Researcher: A loop tyrosine stands out in the site this nanobody faces on the saxiphilin-like protein of Argiope bruennichi.

The target sequence is: MVLLVSFAFGNAETKCQENRQKAQQSQNIGGYVPQCDANGNYTKLQCVGSAGQCFCVDPSTGKFIKRATTSEECD

The starting nanobody is: QVQLVESGGGLVQAGGSLRLSCAASGSSIRDDLMGWYRQAPGKQRELVAAIFGNLEPIYADSVKGRFTLSRDNAKNTVYLQMNSLKPEDTAVYYCNVWDDGIYWGQGTQVTVSS

The two are predicted to dock like this:
Amino acid sequence: MVLLVSFAFGNAETKCQENRQKAQQSQNIGGYVPQCDANGNYTKLQCVGSAGQCFCVDPSTGKFIKRATTSEECD
Amino acid sequence: QVQLVESGGGLVQAGGSLRLSCAASGSSIRDDLMGWYRQAPGKQRELVAAIFGNLEPIYADSVKGRFTLSRDNAKNTVYLQMNSLKPEDTAVYYCNVWDDGIYWGQGTQVTVSS
């Protein structure tokens, strides 16, 4: 059934995806916009604005852990 | 459900200082991403400074060296110390917090006269 696409249609947004949408709607310059992976989890490296300020986060919660410049630092 | 109340805004001459406060209630902000943003009339709201849990704050280039963000976990409050103020700093200043969602305060007006 193509409406197995109801799987794709009916998938609830994750916490990361919801927060990303809210951040994008606010139109803030330089603000934090959550970065989510294909599964809807936070990517382990999060960056704030174009200034290159990046942090390791817990992928499931988005909780900030430490400053980092590369995702390998978050392993 | 976090409620944020900004205070400390006002009118100040260029070169002066102000200290903004953002008091949180309803939940601890100790481990949260908290930020200060500002919006001048007719402009997009922009990040001024942000603090991530116990990590060092980050600052927009336009305020580095003049503004200092700090947190008092006992009072569940963050502060923005603004020194060497310029007319270009005139804006409504908002704090926000990223908890289980995004929460914003009502804003406090800062006006810097030349």
């Amino acid at each position: 059934m193509v409406l197995l696409v109801s799987f794709a249609f009916g998938n609830a947004e994750t916490k990361c995806q919801e927060n990303r949408q809210k951040a994008q709607q606010s139109q803030n310059i330089g603000g934090y916009v959550p970065q989510c992976d294909a599964n809807g989890n936070y990517t382990k490296l999060q960056c704030v604005g174009s200034a290159g300020q990046c942090f390791c986060v817990d992928p499931s919660t988005g909780k900030f852990i430490k400053r980092a410049t590369t995702s390998e630092e978050c392993d | 459900q976090v409620q944020l109340v900004e205070s400390g805004g006002g009118l100040v001459q260029a070169g002066g200082s102000l200290r903004l406060s953002c008091a949180a209630s309803g939940s601890s902000i100790r481990d949260d991403l908290m930020g200060w943003y500002r919006q001048a009339p007719g402009k997009q709201r922009e990040l001024v400074a942000a603090i991530f849990g116990n990590l060092e704050p980050i600052y927009a280039d336009s305020v580095k060296g003049r503004f200092t963000l700090s947190r008092d976990n006992a009072k569940n409050t963050v502060y923005l110390q603004m020194n060497s103020l310029k007319p270009e700093d005139t804006a409504v200043y908002y704090c926000n917090v990223w908890d289980d969602g995004i929460y914003w305060g009502q804003g406090t007006q800062v006006t810097v006269s030349s």

Modeller: That is target Y32, which meets binder L33 and W98. Numbering runs sequentially along each chain, without an antibody scheme. Every structure and effect on binding here is computed, not measured.

Researcher: Take D31->L + E56->G. Binder D31 in CDR1 grazes target K63, and E56 in CDR2 makes a backbone hydrogen bond to target R67. Should I expect a better binder than I have now?

Modeller: No, a worse one is predicted, with no reliable pose. Glycine keeps the backbone atoms, but its flexibility may loosen that bond. Neither mutation can be singled out.

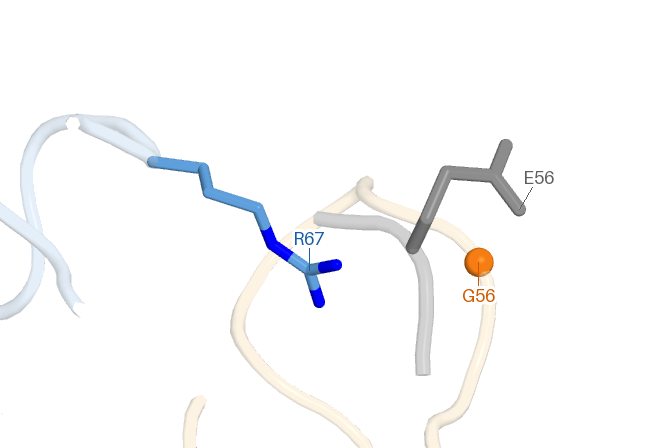
E56->G beside target R67, with the old side chain in gray, the new in orange and target residues in blue. The close-ups each come from a single predicted structure, whose polar contacts are dashed; some don't hold up in repeat predictions, and the text doesn't count them.

Researcher: In CDR2, binder L55 rests against target F55 and K66, while P57 brushes target R67. Is predicted binding preserved with L55->A + P57->R?

Modeller: No, it is greatly reduced, and the mutant has no dependable placement. Arginine removes proline's backbone restraint and adds positive charge near a basic patch. Either might hurt, though the alanine's share is unknown.

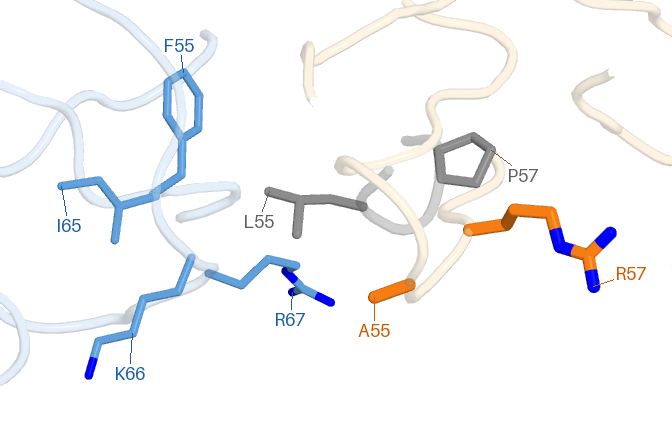
L55->A + P57->R with target F55, I65, K66 and R67.

Researcher: Binder I58 in CDR2 lies against target V48 and Q53. Is the nanobody expected to bind better or worse after I58->E?

Modeller: Worse, apparently. The pose is uncertain, but a carboxylate is probably a poor substitute for a hydrocarbon against valine, where it would shed water for little return.

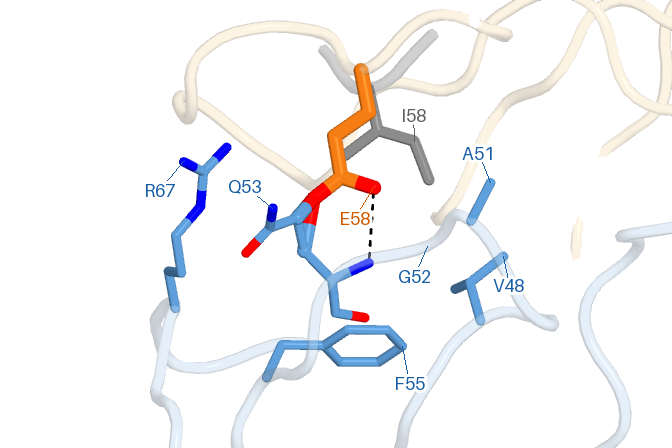
I58->E with target residues including V48, Q53, F55 and R67.

Researcher: Gain, loss or no change from D31->E + L55->K? These replace the binder's light contact with target K63 and its leucine against target F55 and K66.

Modeller: A predicted loss, without trustworthy contacts to inspect. The lysine may be repelled by target K66 and R67, although the glutamate could contribute too.

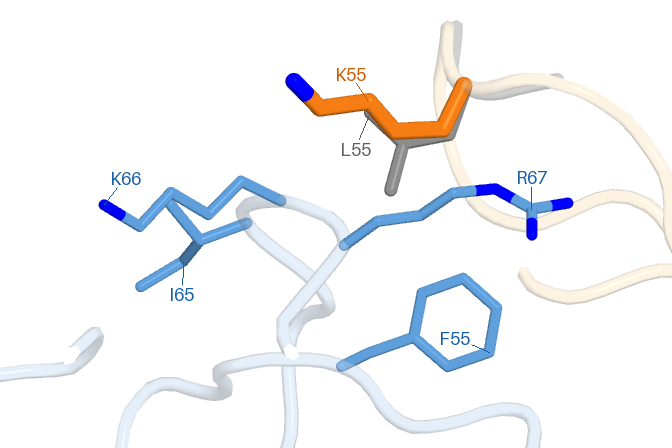
L55->K, overlaid on the incumbent's pose, with target F55, I65, K66 and R67.

Researcher: Binder L33 in CDR1 touches target Y32 and F64, and W98 in CDR3 covers target N19, A23, Y32 and P34. Would ordering L33->W + W98->E improve on the incumbent?

Modeller: No, expect an equivalent binder, so neither mutation is kept. W33 adds target V48, while E98 retains only Y32. Binder I102 picks up target N19 and A23, and binder L55 leaves target F55. The gains may offset the losses.

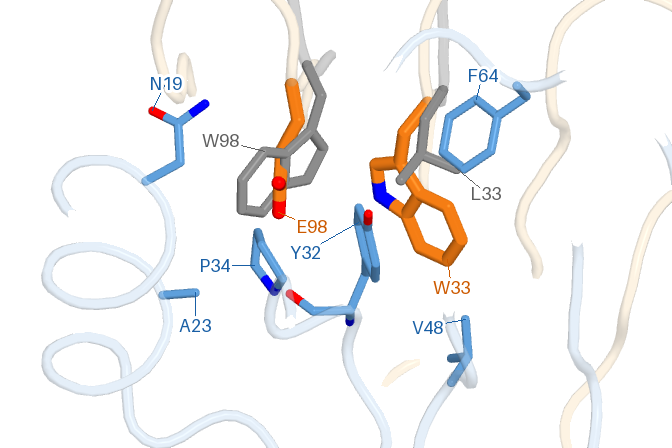
L33->W + W98->E with target N19, A23, Y32, P34, V48 and F64.

Researcher: Binder F52 in CDR2 contacts target V48, F55 and F64, and D99 in CDR3 skims target K15. Does modelled binding survive F52->L + D99->N?

Modeller: Yes, it is essentially preserved, and the incumbent stays. L52 keeps target F55 and F64, N99 has no lasting contact, and binder L55 loses target F55. Leucine seems to supply enough hydrophobic surface.

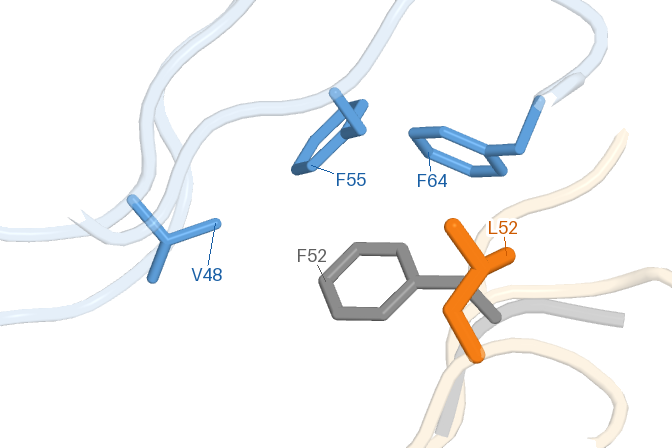
F52->L with target V48, F55 and F64.

Researcher: Is the prediction better or worse after L55->A + G101->D? Binder L55 leans on target F55 and K66, while G101 in CDR3 just reaches target N19.

Modeller: Better, and this mutant becomes the incumbent. A55 only grazes target R67, but D101 forms a salt bridge with K22 on the target's helix. That pairing plausibly helps, though it isn't isolated. Alanine's acceptability here also casts suspicion on P57->R in the earlier pair.

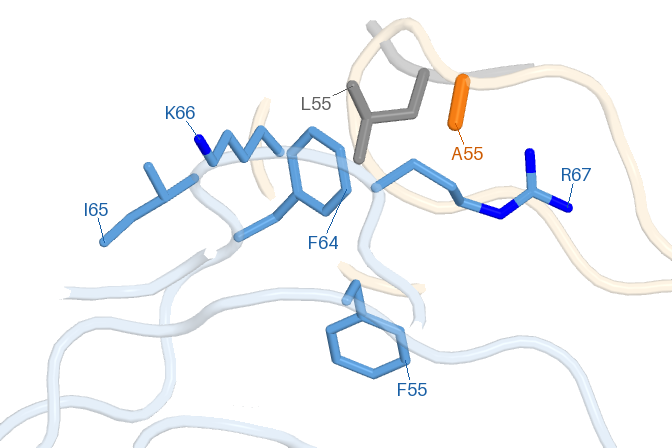
L55->A with target F55, F64, I65, K66 and R67.

Researcher: Gain, loss or no change from F52->L alone on this incumbent? The binder's ring still meets target V48, F55 and F64.

Modeller: No real change is predicted, so F52 stays. Leucine again gives up V48 and holds the other two, suggesting that this position needn't be aromatic.

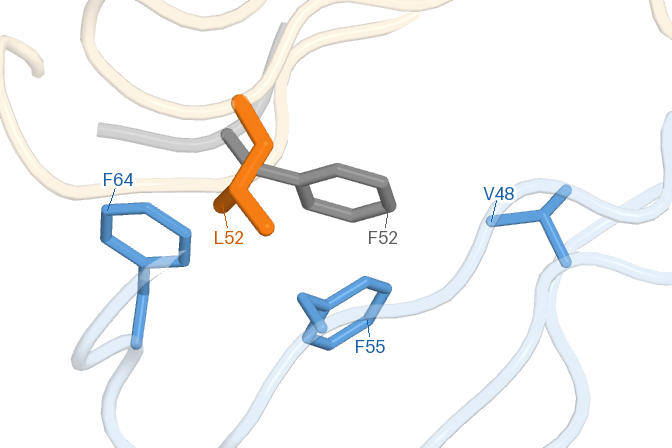
F52->L beside target V48, F55 and F64.

Researcher: Binder L33 now sits against target Y32, and binder I58 against target Q53. Would L33->D + I58->L be a better design to order?

Modeller: No, it is predicted to bind worse. D33 makes no stable contact, although L58 reaches target V48 and Q53, binder L47 gains target G31, and binder F52 gains target Y32. Swapping a hydrophobic contact for a charge at position 33 is the likelier cost.

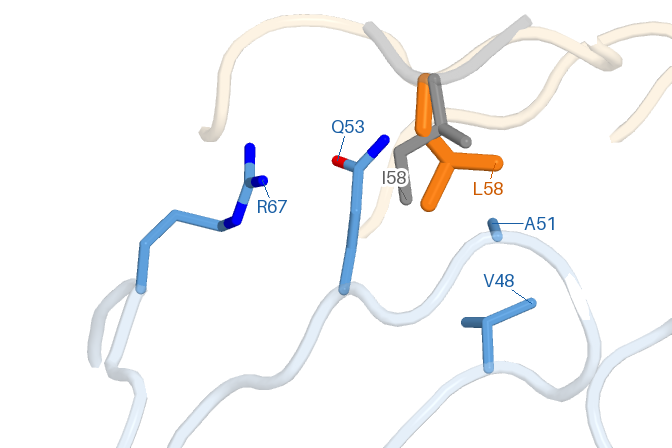
I58->L with target V48, A51, Q53 and R67.

Researcher: Is predicted binding preserved with L33->Y + G53->V? Binder L33 contacts target Y32, and G53 in CDR2 lightly meets target F64.

Modeller: No, it falls sharply. Y33 still touches target Y32, and V53 presses against target F64, so the contacts don't explain it. Perhaps CDR2 needs glycine's small size or backbone freedom, but the tyrosine can't be excluded.

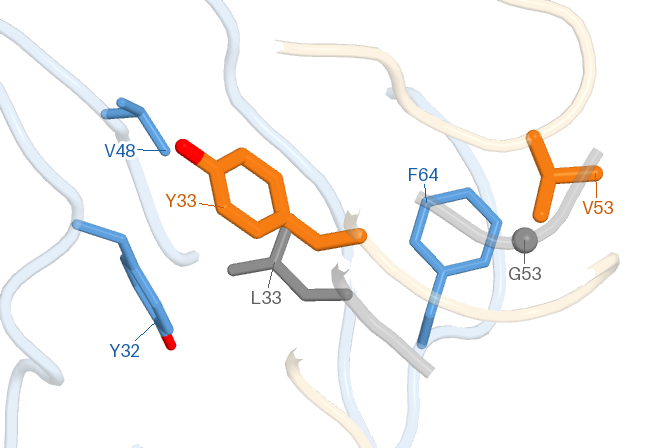
L33->Y + G53->V with target Y32, V48 and F64.

Researcher: Binder D31 brushes target K63 and F64, and D101 has its salt bridge to target K22. Better or worse after D31->S + D101->T?

Modeller: Neither, computed binding is similar and the incumbent stays. S31 skims target F64, while T101 hydrogen bonds to target N19 and K22. Binder D100 shifts its backbone hydrogen bond from target K15 to N19, and binder W104 gains target N28. Hydrogen bonds may be standing in for the salt bridge.

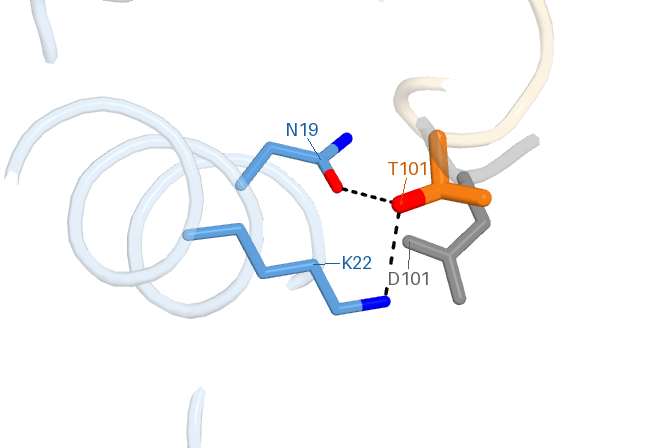
D101->T with target N19 and K22.

Researcher: Binder D32 in CDR1 forms a salt bridge with target K63, and I102 in CDR3 lies against target K22. Gain, loss or no change from D32->N + I102->F?

Modeller: A predicted gain, and both are carried forward. N32 holds K63 through a hydrogen bond, while F102 spreads over target N19, A23, Y32 and P34. Binder F52 adds target I65, binder A55 adds target F55, and binder W98 trades target A23 for Y42. The larger ring probably fills the space between helix and loop better, but the credit belongs to the pair.

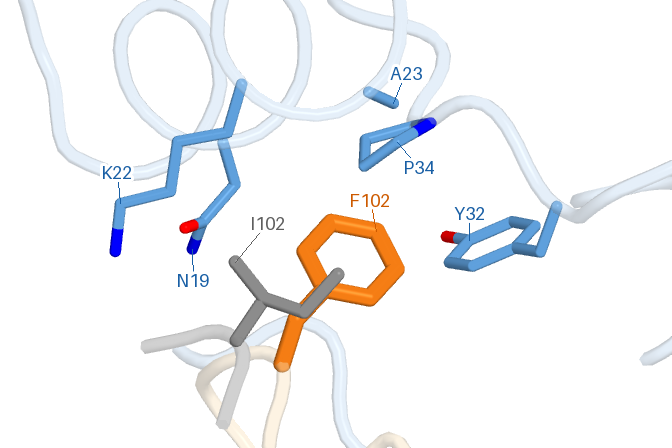
I102->F with target N19, K22, A23, Y32 and P34.

Researcher: Binder A55 now nestles against target F55 and R67. Should I expect a better binder from A55->H?

Modeller: No, a far worse one is predicted. H55 contacts target F64 and R67, and its surroundings rearrange. Binder F52 swaps target I65 for V48 and R67, and binder E56 gains a backbone hydrogen bond to R67. Binder L33 loses target F64, and binder W98 loses target G62. The rigid imidazole may disturb the fit well beyond its own position.

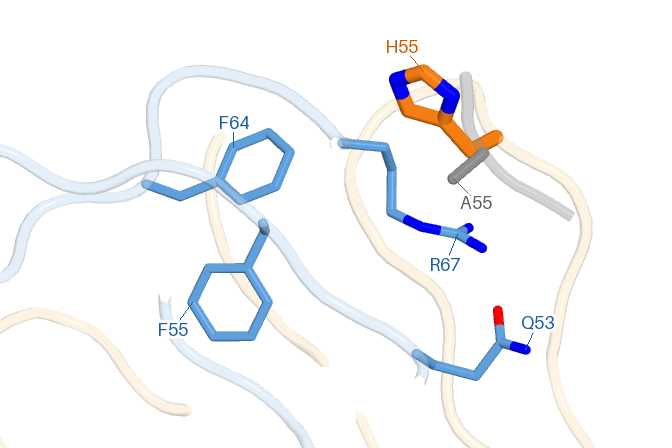
A55->H with target Q53, F55, F64 and R67.

Researcher: Binder D100 in CDR3 lies against target K15, forms a salt bridge with it, and makes a backbone hydrogen bond to target N19. Does predicted binding hold up with D100->E?

Modeller: It is preserved and improved, giving a new incumbent. E100 keeps the N19 bond but leaves K15 to rest against target T61 and K63. Since the charge is unchanged, the extra methylene presumably helps by reaching that loop.

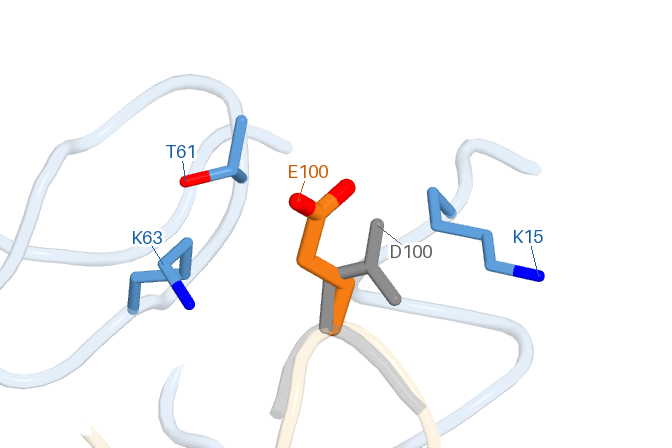
D100->E with target K15, T61 and K63.

Researcher: Binder P57 makes only glancing contact with target Q53. Better or worse after P57->A?

Modeller: Much worse, by the prediction. A57 has no persistent contact. Binder N32 loses its hydrogen bond to target K63, binder L33 loses target F64, and binder F52 moves from target I65 to V48. Proline probably holds CDR2 in shape, which would also fit the mutant containing P57->R.

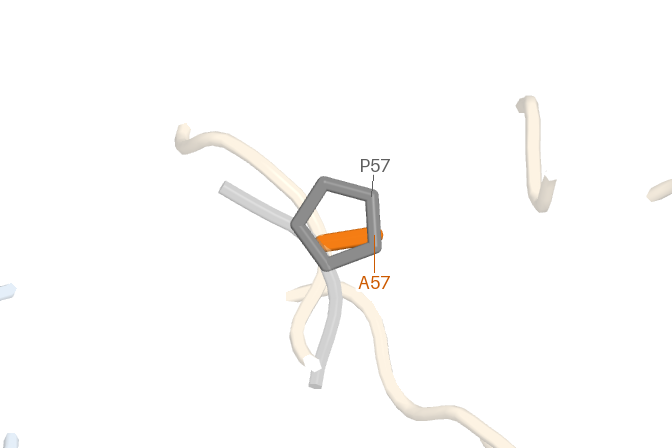
P57->A, with no target residue near enough to be drawn.

Researcher: Binder L33 touches target Y32 and F64, and F52 meets target F55, F64, I65 and K66. Gain, loss or no change from L33->N + F52->R?

Modeller: A large predicted loss, with no credible pose. Both hydrophobic side chains become polar, and arginine brings positive charge toward target K66. Either could be responsible.

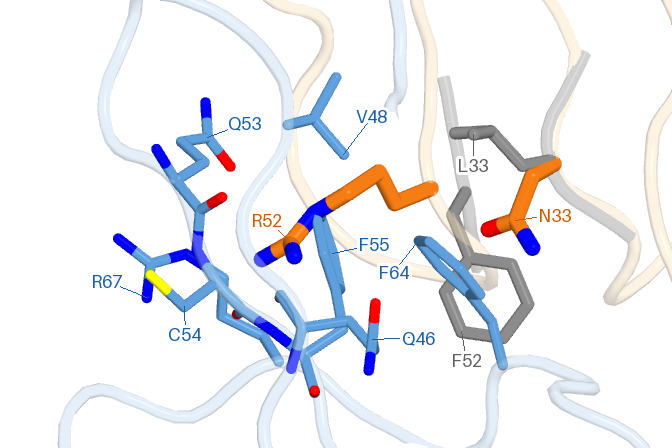
L33->N + F52->R, overlaid on the incumbent's pose, with target residues including V48, Q53, F55, F64 and R67.

Researcher: Which design comes out best overall?

Modeller: The one carrying D32->N + L55->A + D100->E + G101->D + I102->F. It is predicted to bind far better than the start, with a confidently modelled interface.

Its sequence is: QVQLVESGGGLVQAGGSLRLSCAASGSSIRDNLMGWYRQAPGKQRELVAAIFGNAEPIYADSVKGRFTLSRDNAKNTVYLQMNSLKPEDTAVYYCNVWDEDFYWGQGTQVTVSS

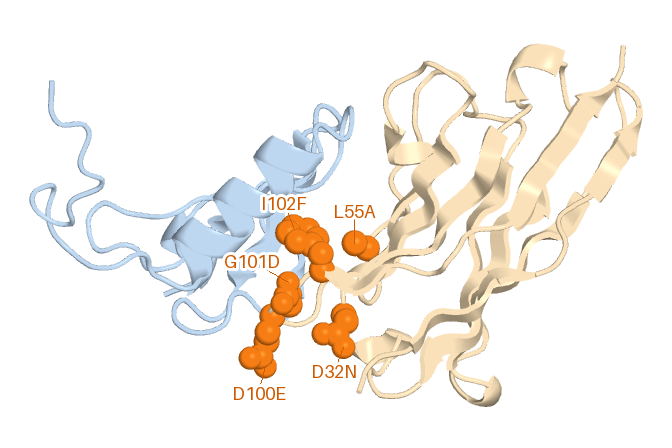
The final complex, with the target in pale blue, the binder in pale orange and side chains that differ from the start as orange spheres.

Researcher: What does this target want from a binder?

Modeller: The predictions favor hydrophobic side chains at binder positions 33, 52 and 58, facing target Y32, V48, F55 and F64. Leucine serves about as well as phenylalanine at 52. Binder W98 and F102 cover target Y32, P34 and the neighboring helix, although W98 is replaceable alongside L33->W in the starting design. The binder's framework residues Y37 and Q44 to L47 hold the target loop from Q27 to G31, but no mutant tests them.

Around that core, the favored binder offers polar partners to the target's lysines: asparagine at 32 and glutamate at 100 near K63, and aspartate, or possibly threonine, at 101 for K22. It keeps alanine at 55, proline at 57 and, on weaker evidence, glycine at 53. The predictions argue against histidine at 55 and glutamate at 58, and paired mutations also warn against small polar residues at 33, glycine at 56, and positive charge in CDR2 near target K66 and R67.